# Fitting a nanobody to a plasmid stabilization protein

A helical glutamate stands out in this site on a bacterial plasmid stabilization protein, placing a negative charge among leucines, alanines and a phenylalanine. Our binder, a nanobody, meets the target's helices with CDR1 and the neighbouring strands with CDR3.

Target sequence: MRMIELLDAAEEDLARGAAFYASQSPGLGEYFLDALFSDIDSLLLYAGVHEEHHGFHRLLSRRFPFAIYYRADDEIIRVYAILDCRQAPGPLATRLSIPDE

Starting nanobody: QVQLQESGGGLVQAGGSLRLSCTTSGFTFRIYIFSWFRQAPGEEREFVGEISKDGSSTRYADSVKGRFTISRDNAKNTFYLQMNSLKTEDTAVYYCAREKYLGIYSSDPEDYGPWGQGTQVTVSS

Computed backbone of the complex, before any changes:
């Protein structure tokens, strides 16, 4: 059975998203975290089936306009970034350390 | 910045009680399993116990079972170790730790990180 690791940058992404939604409505930050954790937990069953974008699999959140970028081997699923789908592609390349050239 | 900080250690008479706190910041507290470990001088870090994400399940080393209780408060990003009926052999530096991989129950220190800096508990006879 594979294990899931949230890298530090992805932890920060979760916290930032939760803070944003908490500022919009009481309890919405908790709903965001519950939804994103459920999406991440689904990787125990489905890691590797999602389309690749720039060398990372991209899992689209079911309830929020966010994408979860991850890589997986036989032992570990690593979540690298959890980004708002409405942002321009440039931040994605920077966050995933993808060469522009 | 990820941080775990223990507090509540001190000197106590055998048979006494102490409550340790581990305050955390810089990560999503509610999705992780947390653990307490301890280390006596000249020994390796020893598993004390762990608590599940929602606090519904705990596990303890045999040496502390029935005397120690772990709890957590997800609203305060803090978890606790209530130590009762303390014995001199409970003297150690106590560390709180977060699991490294999500949802893994383990007594192996290598499956944990980040760690707190530790708090001294001394039980006198």
């Amino acid at each position: 059975m594979r294990m899931i690791e949230l890298l530090d940058a992805a932890e920060e992404d979760l916290a930032r998203g939760a803070a944003f939604y908490a500022s919009q409505s009481p309890g919405l930050g908790e709903y965001f975290l519950d939804a994103l954790f459920s999406d991440i937990d689904s990787l125990l069953l489905y890691a590797g089936v999602h389309e690749e974008h720039h060398g990372f699999h991209r899992l689209l959140s079911r309830r929020f306009p966010f994408a979860i970028y991850y890589r997986a081997d036989d032992e570990i699923i690593r979540v690298y970034a959890i980004l708002d789908c409405r942002q321009a592609p440039g931040p994605l390349a920077t966050r995933l350390s993808i060469p522009d050239e | 910045q990820v941080q775990l900080q223990e507090s509540g250690g001190g000197l106590v008479q055998a048979g006494g009680s102490l409550r340790l706190s581990c305050t955390t910041s810089g990560f999503t507290f509610r999705i992780y399993i947390f653990s307490w470990f301890r280390q006596a001088p000249g020994e390796e870090r020893e598993f004390v116990g762990e608590i599940s994400k929602d606090g519904s399940s705990t596990r303890y080393a045999d040496s502390v079972k029935g005397r120690f209780t772990i709890s957590r408060d997800n609203a305060k990003n803090t978890f606790y170790l209530q130590m009762n009926s303390l014995k001199t052999e409970d003297t150690a530096v106590y560390y709180c730790a977060r699991e490294k991989y999500l949802g893994i129950y383990s007594s192996d220190p290598e499956d944990y990180g980040p760690w707190g800096q530790g708090t001294q508990v001394t039980v006198s006879s």

All structures and binding outcomes here are computed, and none has been measured. Numbering is sequential along each chain and follows no antibody scheme. Mutations are always in the binder, and each mutant is compared with the baseline, the best design so far.

## The central glutamate and the strands

Binder Y32 packs against target E11 and hydrogen-bonds to it. Should Y32W go into an affinity-maturation round?

Prediction: Optional; binding seems about the same, and the baseline keeps Y32. W32 preserves the E11 contacts and also touches target L6. Its ring NH can plausibly stand in for the tyrosine hydroxyl as a donor.

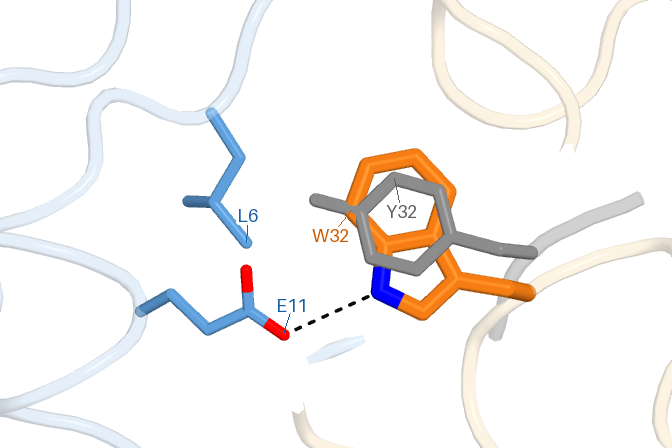
Y32W beside target L6 and E11, with the old side chain gray, the new one orange and target residues blue. In every panel, a dashed line is a polar contact in that particular model; the text counts only contacts that most of the models share.

Binder Y101 lies across target strand residues M3, E5 and I76. Where does Y101L stand relative to the baseline?

Prediction: Far behind. The mutant cannot be placed reliably, so there are no new contacts to interpret. Leucine may be too small to replace the broad ring.

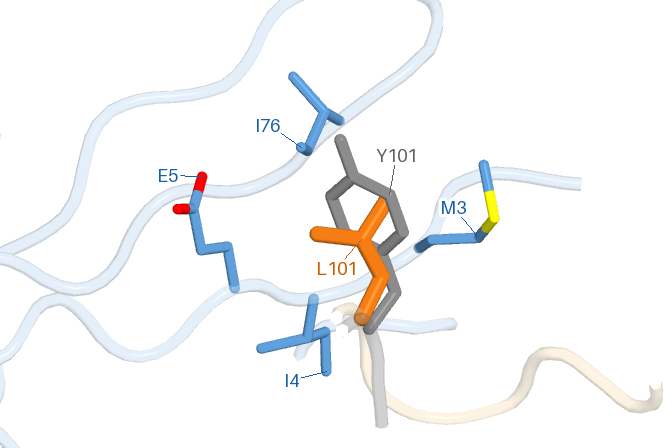
Y101L with target M3, I4, E5 and I76.

Binder T28 hydrogen-bonds to target E11, as Y32 does, and touches target L33, while Y101 covers the strands. Is T28L+Y32R+Y101V expected to strengthen binding?

Prediction: No, modelled binding weakens. No trustworthy pose emerges, and the loss cannot be assigned to any one mutation.

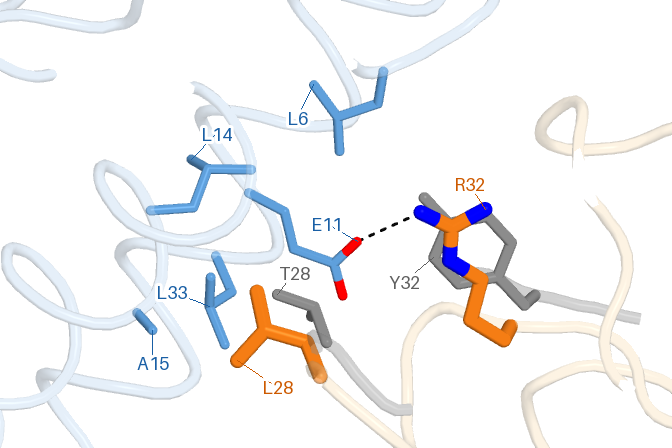
T28L and Y32R with target L6, E11, L14, A15 and L33.

## The helical face and the CDR3 contacts

Binder I31 rests against target F37. Is I31Y worth synthesizing if the goal is tighter binding?

Prediction: Yes, likely worth it, and I31Y joins the baseline. Y31 packs against target L33, D34 and F37 and hydrogen-bonds to both the side chain and backbone of D34. Tyrosine probably suits this partly greasy, partly polar surface by offering a ring and a hydroxyl together.

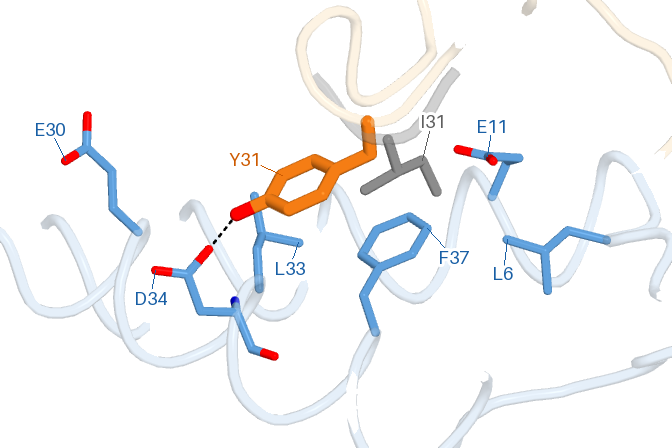
I31Y with target residues including E30, L33, D34 and F37.

The target patch under binder Y101 includes acidic E5 alongside M3 and I76. Is the Y101R mutant predicted to hold on more tightly?

Prediction: Seemingly not; its grip loosens. R101 still touches those residues and adds target I4, but it sits near target R78. Repulsion between the positive charges may add to the cost of losing the ring.

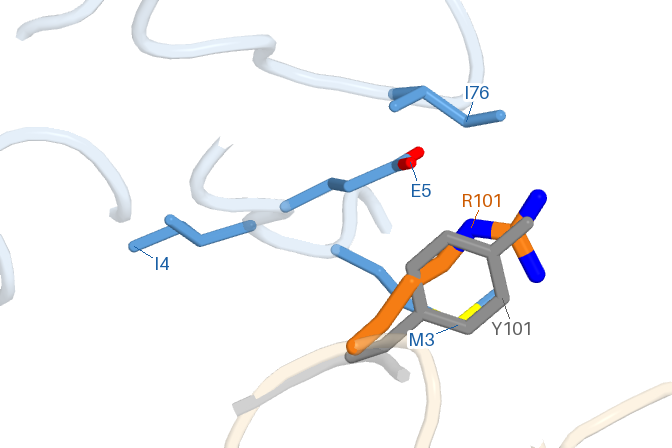
Y101R with target M3, I4, E5 and I76.

Binder Y31 now engages target L33, D34 and F37. Should Y31K go forward into maturation?

Prediction: No; it seems to undermine binding severely. Its pose is uncertain, but a positive charge apparently cannot replace tyrosine's packing and hydrogen bonds, even with an acid nearby.

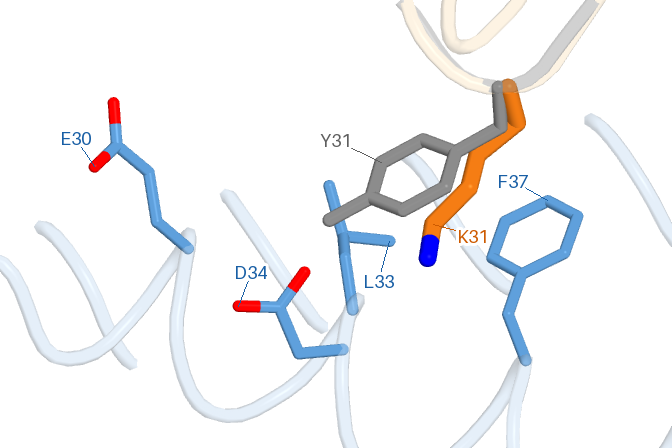
Y31K laid onto the earlier design's pose, with target E30, L33, D34 and F37.

Binder T28 contacts target E11, L33 and F37, while binder R30 forms a salt bridge with target D34, also a partner of Y31. Where does T28Y+R30Y+Y31K rank?

Prediction: Behind the baseline. Y28 reaches target A15, A18 and L33 but lacks the E11 hydrogen bond, and Y30 only grazes the helix. K31 takes over the D34 salt bridge and touches F37. Together, the new contacts seem not to repay those lost.

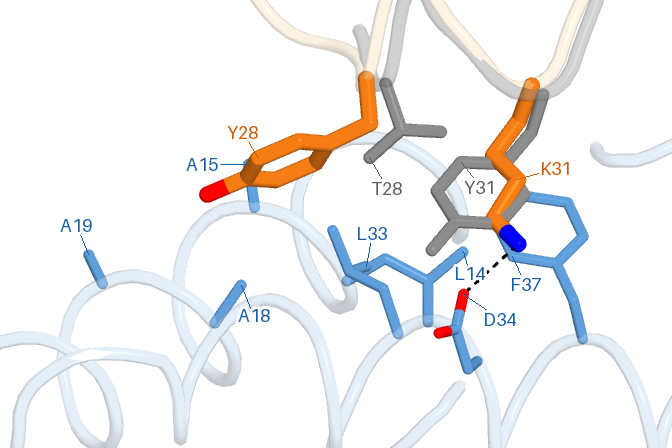
T28Y and Y31K with target residues including A15, A18, L33, D34 and F37.

Binder Y32 still supplies packing and a hydrogen bond to target E11. Does Y32A bring stronger predicted binding?

Prediction: No, binding weakens sharply. The complex cannot be modelled with confidence; alanine is presumably too short to reach E11, and its side chain has no donor.

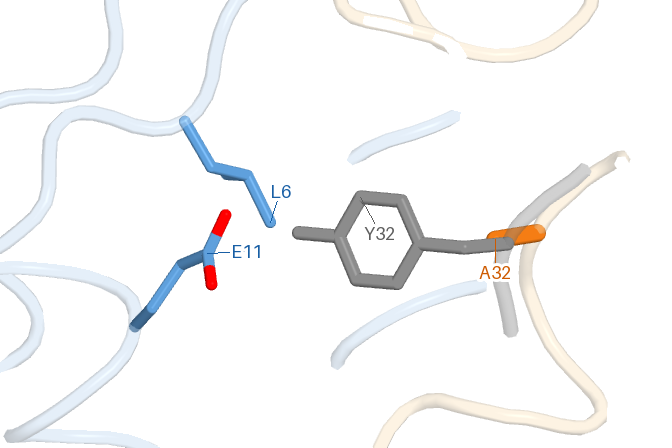
Y32A with target L6 and E11.

Binder R30 pairs with target D34, binder R98 just brushes target E11, and Y101 spans the strand patch. Is R30K+R98Y+Y101V worth making?

Prediction: No, it probably binds far worse. With no dependable pose, the contacts cannot tell us which mutation is responsible.

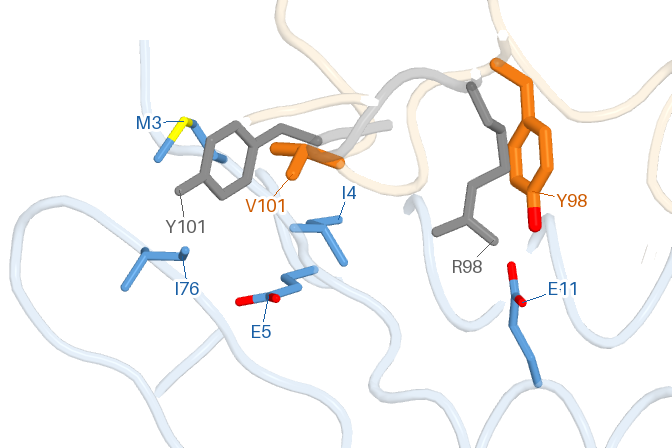
Y101V and R98Y with target M3, I4, E5, E11 and I76.

Binder I104 leans on target M3. Would we expect I104L to grip more firmly?

Prediction: Seemingly not; its hold loosens. L104 also touches M3, so the contacts do not explain the loss.

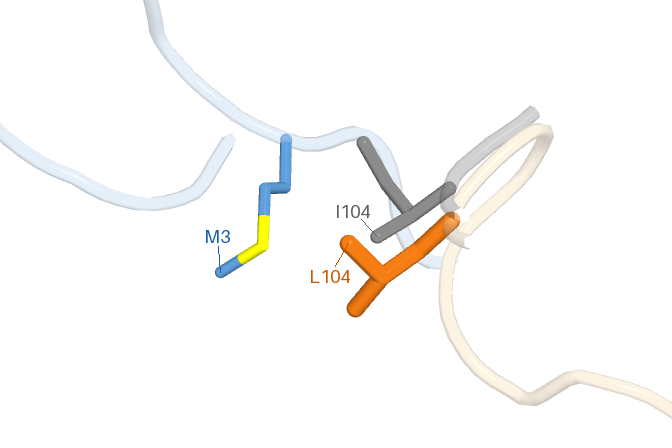
I104L with target M3.

## CDR1 around the glutamate

Binder Y32 meets the charge of target E11 with a neutral hydrogen-bond donor. Does Y32K belong in a maturation round?

Prediction: Yes; it seems to boost binding greatly, and this mutant becomes the baseline. K32 forms a salt bridge with E11, while binder T28 gives up its E11 hydrogen bond and gains contact with target L14. Charge pairing is a likely source of the gain.

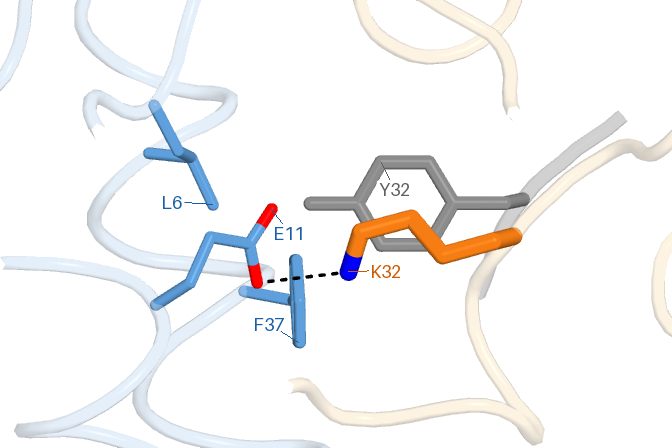
Y32K with target L6, E11 and F37.

Binder F27 packs against target E11, K32 pairs with that same glutamate, and I104 touches target M3. Where does F27W+K32H+I104V stand?

Prediction: Ahead of the baseline, and all three mutations are carried forward. W27 lies across target A15, A18, A19, A22 and L33. H32 hydrogen-bonds to E11, T28 regains its own bond there, and V104 stays on M3. The small alanine side chains plausibly leave a shelf for tryptophan, though this mutant cannot divide the credit.

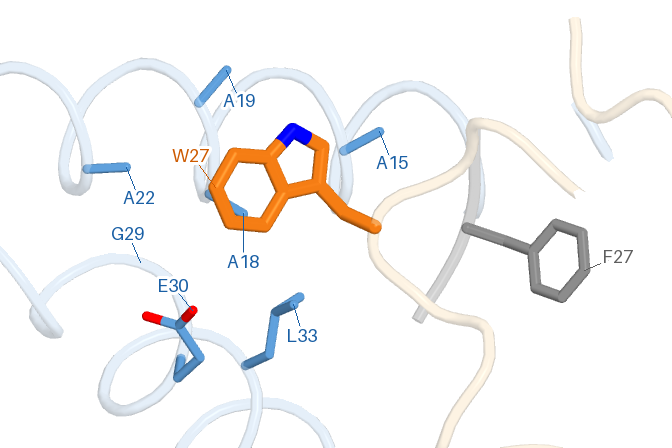
F27W, with the old binder laid onto the new pose, beside target residues including A15, A18, A19, A22 and L33.

Binder H32 now hydrogen-bonds to target E11. Does the reversal H32K strengthen computed binding?

Prediction: No, binding weakens. K32 restores the salt bridge and touches target F37, so the contacts alone do not explain it. Histidine may simply fit better once W27 and V104 are present. A salt bridge need not outrank a hydrogen bond.

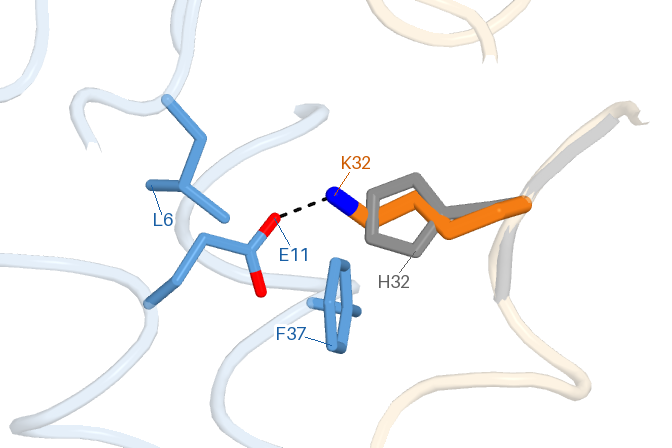
H32K with target L6, E11 and F37.

## Polar contacts and packing across both loops

Binder R30 keeps its salt bridge with target D34. Is R30W worth synthesizing?

Prediction: No, it probably binds worse. W30 finds no consistent partner on the target, so the charge pair appears to be lost with nothing in return.

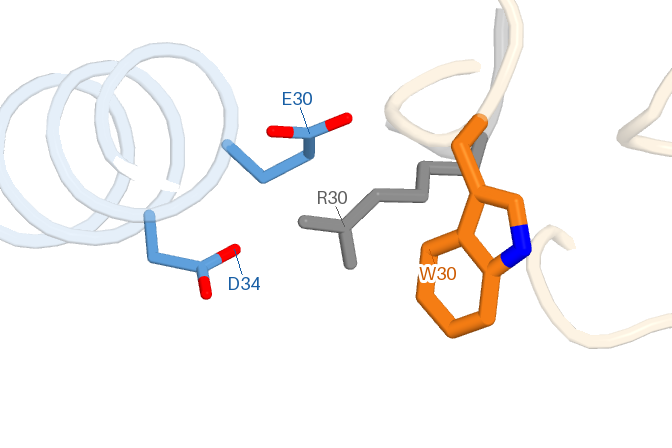
R30W with target E30 and D34.

Binder Y101 continues to cover target M3, E5 and I76. Does Y101I hold the target more tightly in the model?

Prediction: Seemingly not; its grip slackens. I101 keeps M3 and E5 but misses I76. Binder K100 also loses target E5, and binder L102 loses target F37, suggesting that tyrosine helps seat the surrounding loop.

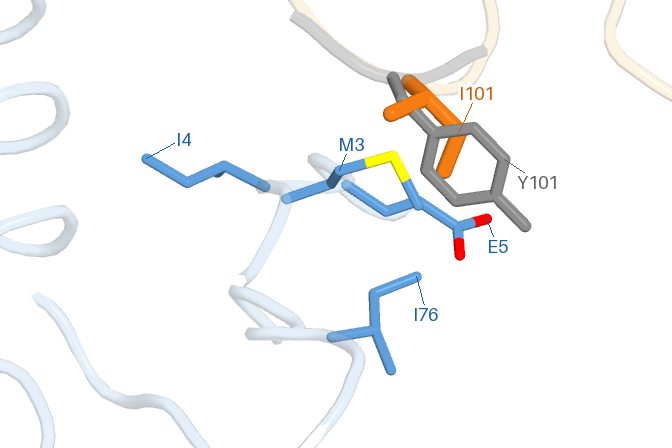
Y101I with target M3, I4, E5 and I76.

Binder T28 hydrogen-bonds to target E11 and touches target F37. Should T28I go into maturation?

Prediction: No; it seems to undermine binding. I28 packs against both residues but has no hydroxyl, and binder H32 loses its E11 bond as well. Covering a carboxylate while removing its polar partners is probably costly.

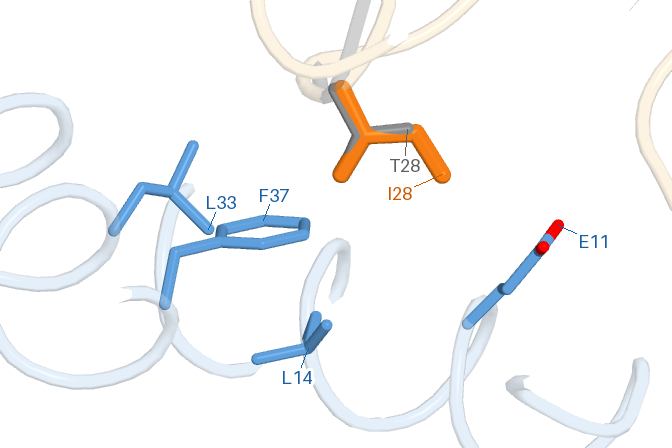
T28I with target E11, L14, L33 and F37.

Binder L102 bonds backbone to backbone with target I4 and nestles among target I4, L6 and F37. How does L102D compare with the baseline?

Prediction: Far behind. The backbone hydrogen bond survives, but the packing disappears and D102 sits near target D41. Lost hydrophobic contact and repulsion between the acids probably both contribute.

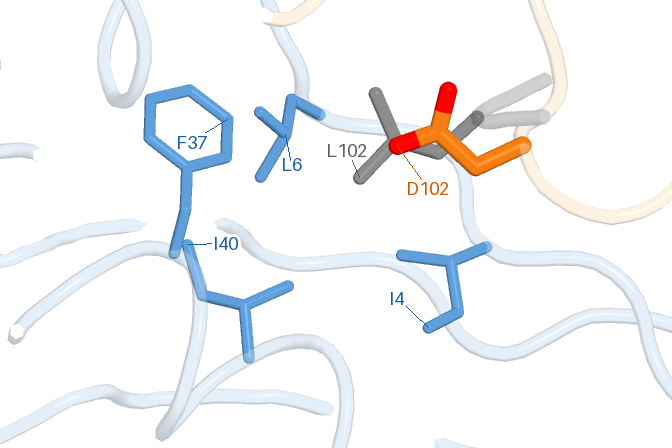
L102D with target I4, L6, F37 and I40.

The target residues around binder L102, namely I4, L6 and F37, are all hydrophobic. Is L102F expected to bind more strongly?

Prediction: No, binding weakens. F102 keeps the backbone bond and touches I4 and F37, but loses L6. A flat ring seems to fit this spot less well than branched leucine.

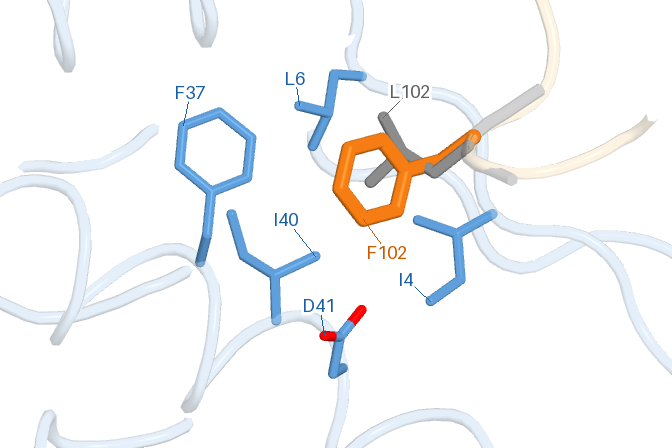
L102F with target I4, L6, F37, I40 and D41.

The ring of binder Y101 reaches target I76 as well as M3 and E5. Is Y101V worth making on its own?

Prediction: No, it probably binds far worse. Like isoleucine, valine misses I76, and binder K100 and L102 again lose target E5 and F37, respectively. Its smaller size may deepen the loss, although leucine's poor showing suggests that shape matters too.

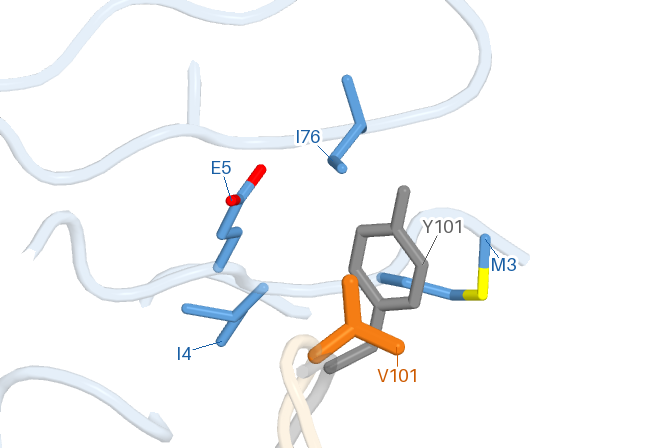
Y101V with target M3, I4, E5 and I76.

## The whole interface

The best design is the baseline established by F27W+K32H+I104V. It differs from the start by F27W+I31Y+Y32H+I104V and is predicted to bind far better, with a confidently modelled interface.

Its sequence: QVQLQESGGGLVQAGGSLRLSCTTSGWTFRYHIFSWFRQAPGEEREFVGEISKDGSSTRYADSVKGRFTISRDNAKNTFYLQMNSLKTEDTAVYYCAREKYLGVYSSDPEDYGPWGQGTQVTVSS

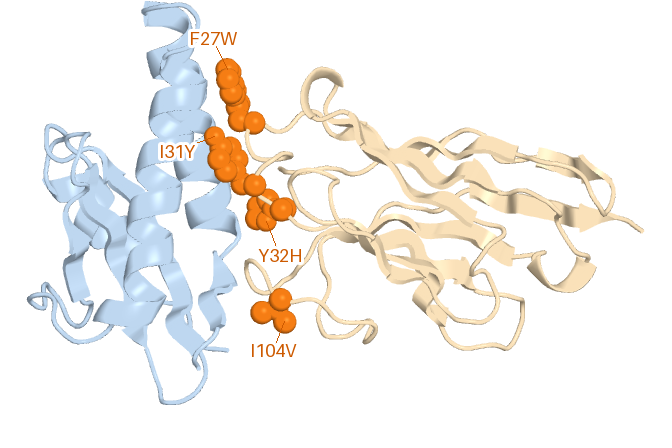
The final complex, with the target pale blue, the binder pale orange and side chains that differ from the start as orange spheres.

On the helices, the predictions favor polar partners for target E11: hydrogen bonds from binder T28 and H32, joined in the best design by a salt bridge from R98. At position 32, lysine ranks far above tyrosine, yet histidine ranks above lysine alongside W27 and V104. Around target D34, they favor binder R30 for its charge and Y31 for its ring and hydroxyl. Binder W27 covers the alanine-rich surface, though its contribution is never tested alone.

On the strands, the predictions favor tyrosine at binder position 101, broad enough to reach target I76, and leucine at 102, bonded to the backbone of target I4 and packed against L6 and F37. At 104, isoleucine and valine both appear in leading designs, while leucine ranks below isoleucine.

They argue against shrinking position 32 to alanine, putting lysine at 31, trading T28 or R30 for hydrophobic bulk, or replacing Y101 with an aliphatic side chain. They also disfavor phenylalanine at 102 and charges that face their own kind, namely arginine at 101 near target R78 and aspartate at 102 near target D41.